The starting design was a 72-residue minibinder that lay against its target, an mRNA interferase from Lactobacillaceae, using its second and third helices and the loop between them.

Target sequence: MQLHQGDIITVNFKDTEGHEQRGQRPALVVSDDHYNRFTRTVKVVAITSHGTDFPLHVVLPAGLQTFGQVLTEQERSIDPQAREVEFIERCPQEVLDKVLDLVTASY

Starting design: DEEAERREVIREMIARLRRHSGPNVELMIRALEWFEANGSLFDFDGDPEADPEESFRRLKRIALRMLARMES

The two are predicted to dock like this:
């Protein structure tokens, strides 16, 4: 499966701590399509339904399949071949632009 | 103590950010002020961050990168 910038996906973030299965968690692909294709990895930011009013988080609009806030400070690189990944939907461009503006500033 | 040191670093970053203008600068200032009042963020799994130093480290990284870009 080829992932693209702006894809909202589920990823199994099963950790090494031995806790119960956390299941699939939503995340937003922020790395560009060139990077994703040539490295065969993606950079994602977490999405959570446990929102606060922290100013750097981006609230997802109503009408999406995914509910919650994008945690722009919580970026991780993943190998989608090594993990259970499912595509959910495309992030609306205006939301993606807001996230990228903050993520790019961090680089 | 460590909390006092974090507050001092936060206030310094805010002062440096205030030398610049723009929506991202204002947003970053609001985020630093929010963290000073609230003390922690979430981790990648969406759970409350158990160690406030980890939350501070991530926020500081964003702020310093923003400052470096504007001050270069």
């Amino acid at each position: 499966m080829q992932l693209h910038q702006g894809d909202i996906i589920t990823v199994n973030f099963k950790d090494t701590e031995g806790h119960e299965q956390r299941g699939q968690r939503p995340a937003l692909v922020v790395s560009d399509d060139h990077y994703n294709r040539f490295t065969r990895t993606v950079k994602v930011v977490a999405i959570t339904s446990h929102g606060t009013d922290f100013p750097l988080h981006v609230v997802l609009p109503a009408g999406l399949q995914t509910f919650g806030q994008v945690l722009t400070e919580q970026e991780r690189s993943i190998d989608p071949q090594a993990r259970e990944v499912e595509f959910i939907e495309r992030c609306p461009q205006e939301v993606l632009d807001k996230v990228l503006d903050l993520v790019t500033a961090s680089y | 103590d460590e909390e006092a040191e974090r507050r001092e670093v936060i206030r310094e970053m805010i002062a440096r950010l205030r030398r610049h203008s723009g929506p991202n600068v204002e947003l970053m200032i609001r985020a630093l002020e929010w963290f000073e009042a609230n003390g922690s963020l979430f981790d990648f799994d969406g759970d409350p961050e158990a160690d406030p130093e980890e939350s501070f480290r991530r926020l500081k990284r964003i702020a310093l990168r923003m400052l470096a870009r504007m001050e270069s």

The binder's second helix covered the target's Phe54, Pro55 and Leu56, its loop reached toward target Gln74, and its third helix met target Glu73, Ser106 and Tyr107. All structures and binding outcomes here were computed, with nothing measured.

## Positions 41, 44, 59 and 65

With valine in place of Leu41, leucine in place of Phe44 and Arg65, and serine in place of Leu59, predicted binding seemed weaker than for the incumbent, the best design so far. No reliable pose emerged. Leu41 had rested on target Phe54 and Glu73, and Phe44 against target Phe13 and Ala46, so smaller side chains may have loosened the fit.

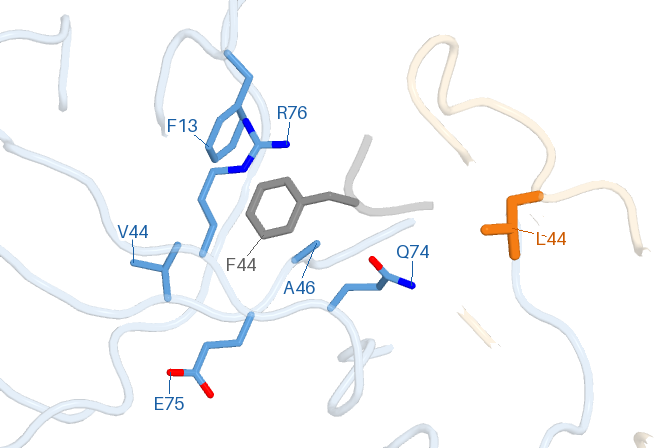
Leucine in place of Phe44, overlaid on the earlier pose near target Phe13, Ala46 and Gln74, with the old side chain gray, the new orange and target residues blue. Here and below, any dashes link polar atoms that lie close in one sampled model; the text counts only contacts that most of the models share.

## Positions 24, 27, 43 and 45

Glycine in place of Asn24, methionine in place of Leu27, asparagine in place of Asp43 and glutamine in place of Asp45 were together predicted to be very detrimental. The variant could not be placed confidently. Asn24 had hydrogen-bonded to target Asp101 and Leu27 had lain against target Pro55, Leu56 and Leu102, making these likelier causes than the peripheral aspartates.

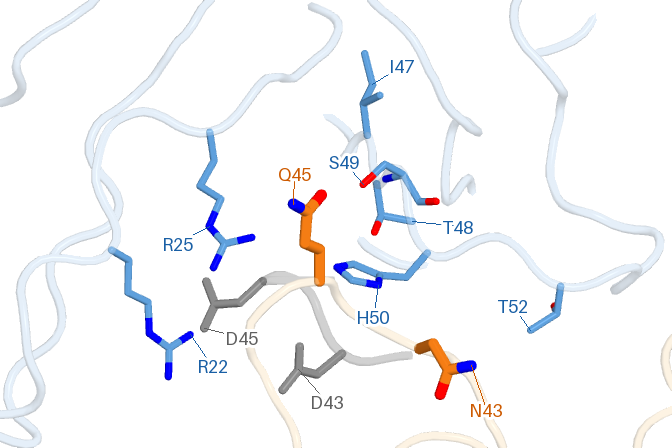
Glutamine in place of Asp45 and asparagine in place of Asp43, overlaid on the earlier pose near target Arg25 and His50.

## Positions 28 and 34

The next variant had arginine in place of Met28 and valine in place of Trp34. The computed outcome was a steep decline, with no dependable pose. Met28 had touched target Leu56, and Trp34 had spanned target Thr52 to Pro55. Both a charge beside leucine and the loss of a broad ring could have hurt.

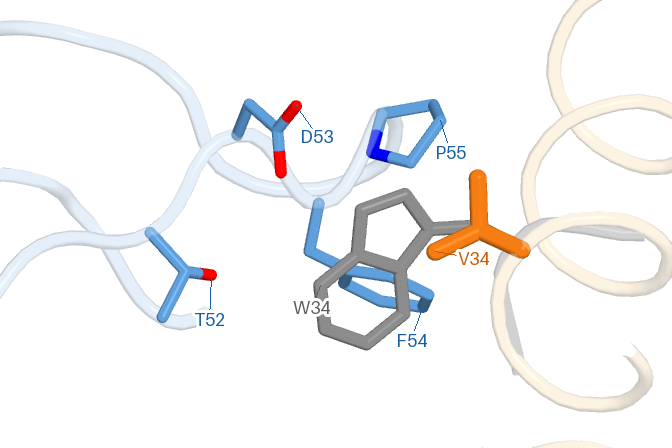
Valine in place of Trp34, overlaid on the earlier pose beside target Thr52 to Pro55.

## Position 42

With isoleucine in place of Phe42, modelled binding seemed about level with the incumbent's. Isoleucine gave up target His50, reached His57 and Leu71, and kept the backbone hydrogen bond to Gln74. An aromatic ring appeared unnecessary here, though the replacement was not retained.

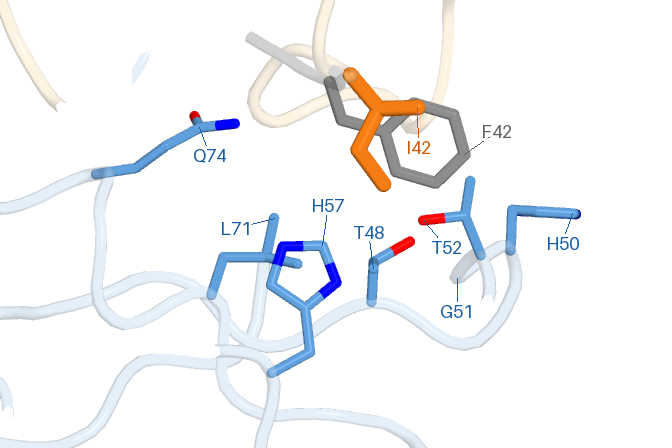
Isoleucine in place of Phe42, near target Thr52, His57 and Leu71.

## Positions 59 and 65

Glutamine in place of Leu59 and proline in place of Arg65 were predicted to harm binding. Position 59 lost its marginal contact, while proline touched target Ser106 without arginine's hydrogen bond. Proline can distort a helix, which might explain why the binder's Phe44 also lost its hydrogen bond to target Gln74.

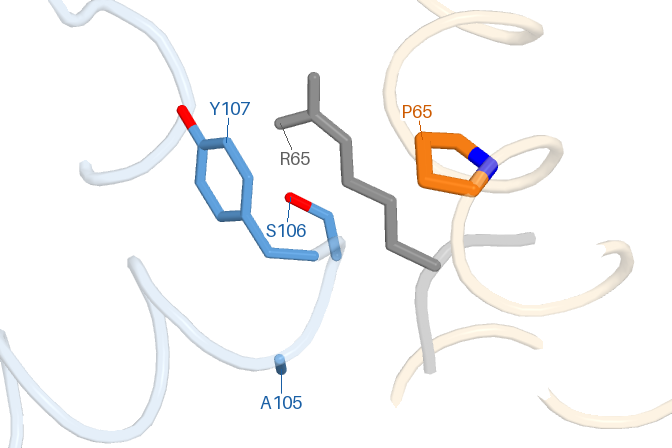
Proline in place of Arg65, beside target Ala105, Ser106 and Tyr107.

## Positions 44 and 65

Glutamate in place of Phe44 came with glycine in place of Arg65. The predicted outcome was an improvement, and this variant became the incumbent. Glutamate traded nonpolar packing for salt bridges with target Arg22 and Arg76 and a backbone hydrogen bond to Thr48. Glycine only grazed target Ala105 and Ser106. Charge pairing was a plausible explanation, although neither replacement was tested alone.

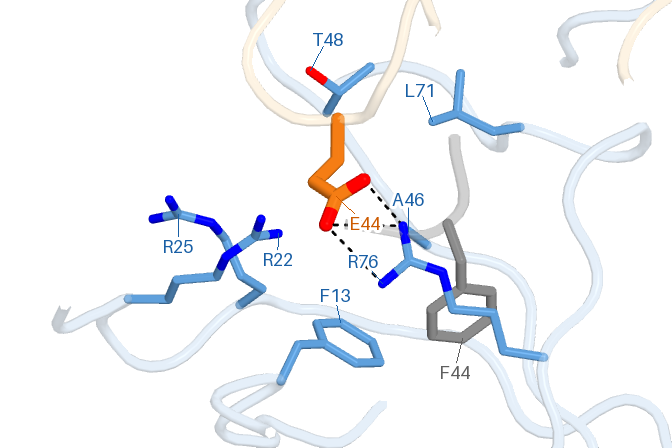
Glutamate in place of Phe44, with the old binder overlaid on the new pose, near target Arg22, Thr48 and Arg76.

## Positions 24 and 69

For serine in place of Asn24 and glutamine in place of Arg69, computed binding seemed weaker than the incumbent's. Serine lost the hydrogen bond to target Asp101, and glutamine merely brushed target Ala105, where arginine had rested. The binder's Leu27 also left target Leu102, suggesting a loosening along this edge.

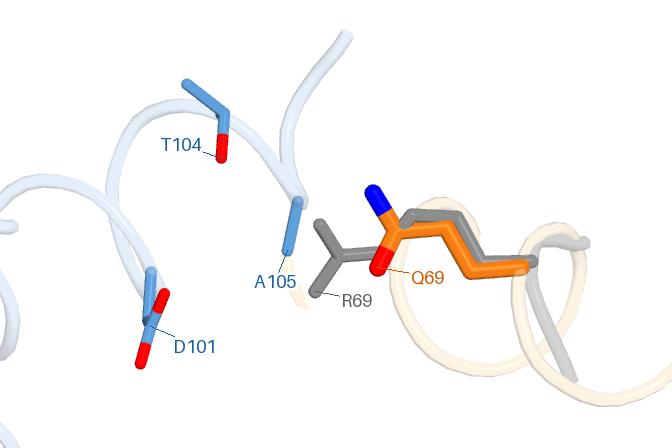
Glutamine in place of Arg69, near target Thr104 and Ala105.

## Position 58

Isoleucine in place of Arg58 was predicted to benefit binding and was carried forward. Arginine had hydrogen-bonded to the backbone of target Glu73, whereas isoleucine packed against that residue. The binder's Ile62 and Met66 gained contact with target Ser106, and its Arg69 bonded to the backbone of target Tyr107. The compact side chain may have let the third helix settle closer.

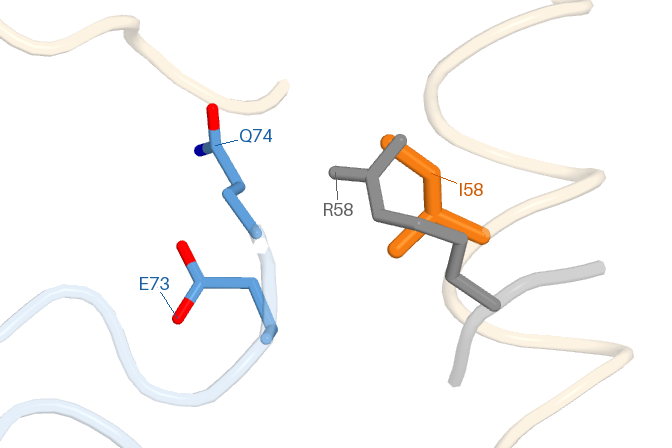
Isoleucine in place of Arg58, beside target Glu73 and Gln74.

## Positions 27, 42, 45 and 47

This variant combined isoleucine in place of Leu27, proline in place of Phe42, asparagine in place of Asp45 and arginine in place of Asp47. The modelled outcome was an improvement, and all four were kept. Ile27 preserved leucine's contacts, while positions 45 and 47 stayed peripheral. Phe42 had by then only skimmed target Gln74, but proline nestled against target Thr52 and Phe54 and may have stiffened the loop. Its individual contribution remained unknown.

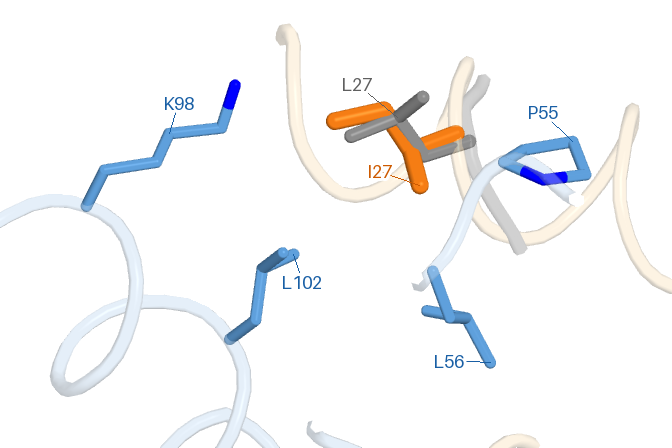
Isoleucine in place of Leu27, against target Pro55, Leu56 and Leu102.

## Positions 30 and 69

With histidine in place of Arg30 and tyrosine in place of Arg69, predicted binding seemed far weaker than the incumbent's. The pose became uncertain. Arg30 had lain on target Pro55, and Arg69 had touched target Tyr107 and bonded to the backbone of Thr104. Rigid rings perhaps could not imitate arginine's flexible reach.

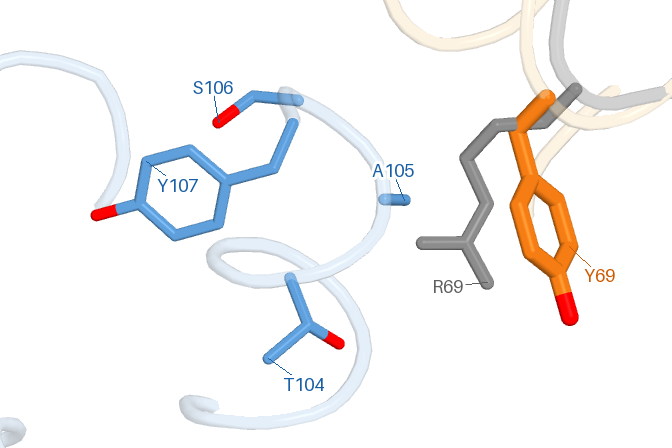
Tyrosine in place of Arg69, near target Thr104 to Tyr107.

## Positions 30 and 31

Tyrosine in place of Arg30 and phenylalanine in place of Ala31 were predicted to be severely detrimental. No trustworthy pose was found. Ala31 had sat against target Phe54 and Leu56, probably with little room for a ring, though losing Arg30's contact with target Pro55 could also have mattered.

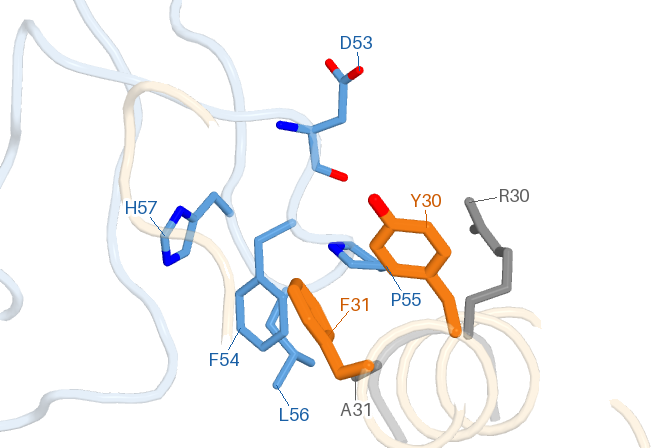
Phenylalanine in place of Ala31 and tyrosine in place of Arg30, overlaid on the earlier pose near target Phe54, Pro55 and Leu56.

## Position 26

Alanine was put in place of Glu26. The computed outcome was essentially no change, and the incumbent stayed. Neither side chain made lasting contact with the target, consistent with a position outside the interface.

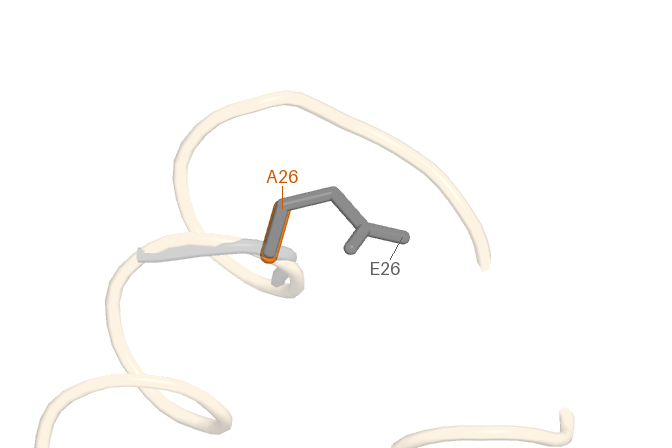
Alanine in place of Glu26, with no target residue near enough to draw.

## Positions 44 and 62

With glutamine in place of Glu44 and glutamate in place of Ile62, modelled binding seemed much weaker than the incumbent's. Glutamine kept the backbone bond to target Thr48 but lost the salt bridge, by then with target Arg25. Glu62 left target Ser106 and remained against target Glu73, where like charges may have repelled.

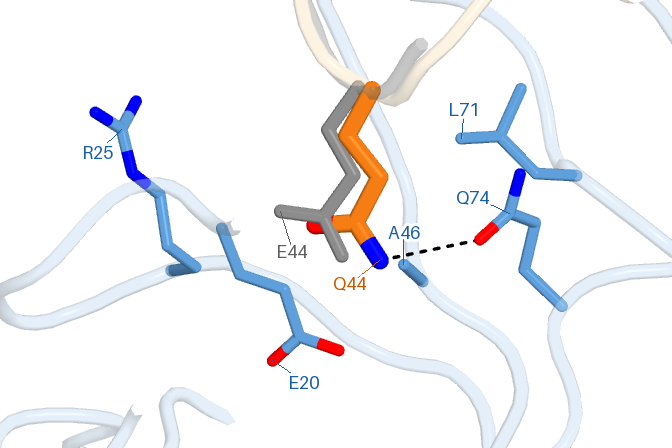
Glutamine in place of Glu44, near target Arg25, Leu71 and Gln74.

## Positions 44 and 46

Tryptophan in place of Glu44 and serine in place of Gly46 were predicted to impair binding. Tryptophan packed against target Phe13, Ala46, Gln74 and Arg76, much as the original phenylalanine had, but forfeited the links to target Arg25 and Thr48. Serine lost glycine's faint contacts. Bulk apparently did not make up for the polar interactions.

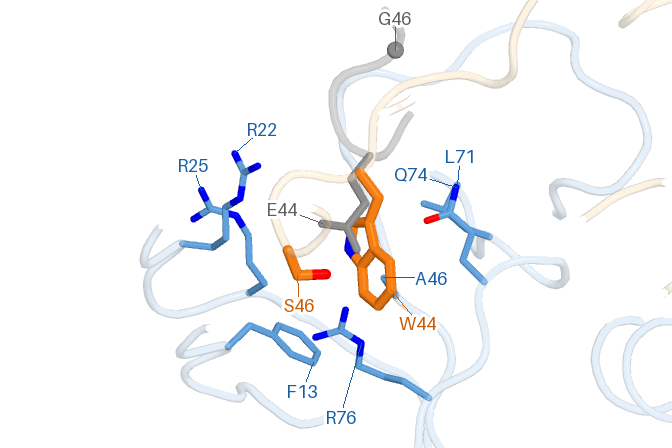
Tryptophan in place of Glu44 and serine in place of Gly46, near target Phe13, Arg25 and Arg76.

## Positions 24 and 41

Proline in place of Asn24 accompanied isoleucine in place of Leu41. The predicted outcome was an improvement, giving a new incumbent. Proline rested against target Asp101 without asparagine's hydrogen bond, and isoleucine kept the contact with target Phe54. These contacts did not explain the gain, though proline, unlike the earlier glycine and serine, might have steadied the backbone.

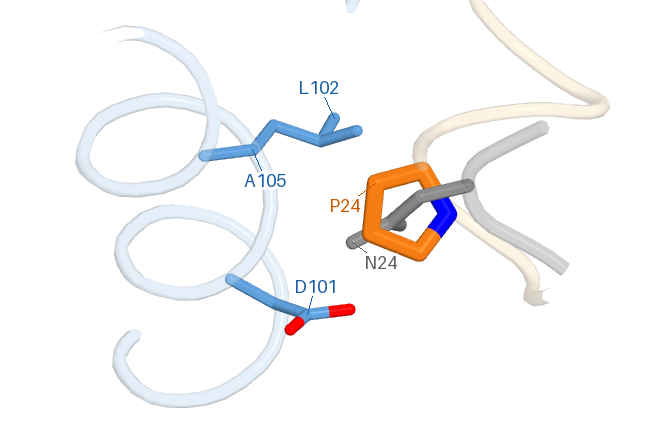
Proline in place of Asn24, beside target Asp101, Leu102 and Ala105.

## Position 62

With leucine in place of Ile62, computed binding seemed weaker than the incumbent's. Leucine kept target Glu73 but lost Ser106, and the binder's Met66 left target Ala105 and Ser106. Since these side chains are isomers, shape probably mattered.

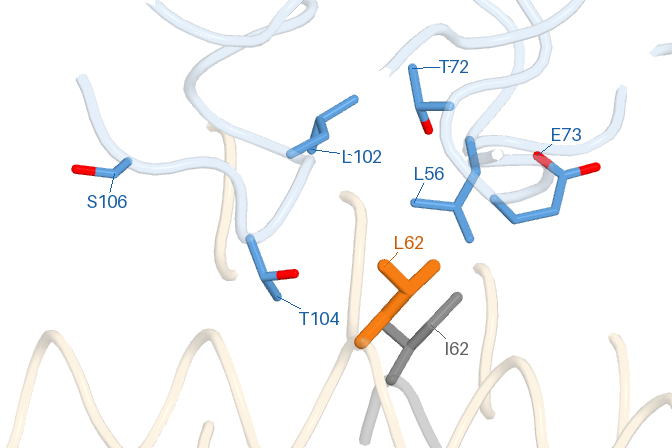
Leucine in place of Ile62, near target Glu73 and Ser106.

## What the target asked of a binder

The best design was the variant that introduced Pro24 and Ile41. It was predicted to bind far better than the start, with a confidently modelled interface.

Final design: DEEAERREVIREMIARLRRHSGPPVEIMIRALEWFEANGSIPDENGRPEADPEESFRILKRIALGMLARMES

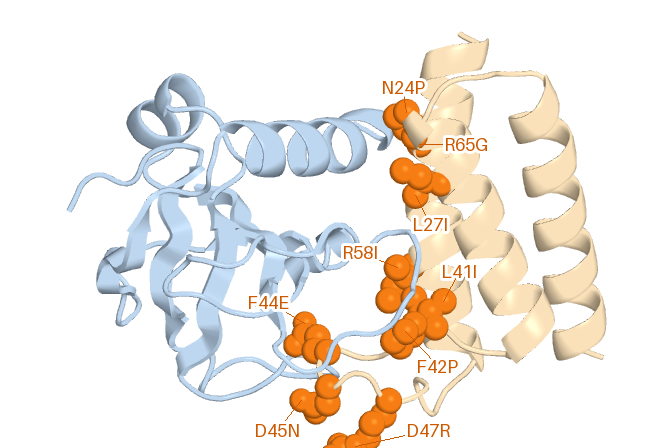
The final complex, with the target pale blue, the binder pale orange and side chains differing from the start as orange spheres.

The predictions favored close, largely nonpolar packing over the target's Phe54, Pro55 and Leu56, supplied by the binder's Ile27, small Ala31, broad Trp34, Ile41 and Pro42, with Arg30 alongside and Pro24 against target Asp101. They favored glutamate at binder position 44, near the target's arginines, although the final model showed its backbone bond to target Thr48 without a salt bridge.

On the third helix, they favored isoleucine at positions 58 and 62 against target Glu73, the clearest preferences because each was tested alone. The binder's Met66 and Arg69 covered target Ala105 to Tyr107, and its Arg61 and Arg69 hydrogen-bonded to the target's backbone.

The predictions argued against leucine at binder position 62. Less certainly, since these replacements came in groups, they disfavored rings at 30, 31 and 69, a smaller residue at 34, an uncharged one at 44, an acid at 62 and proline at 65.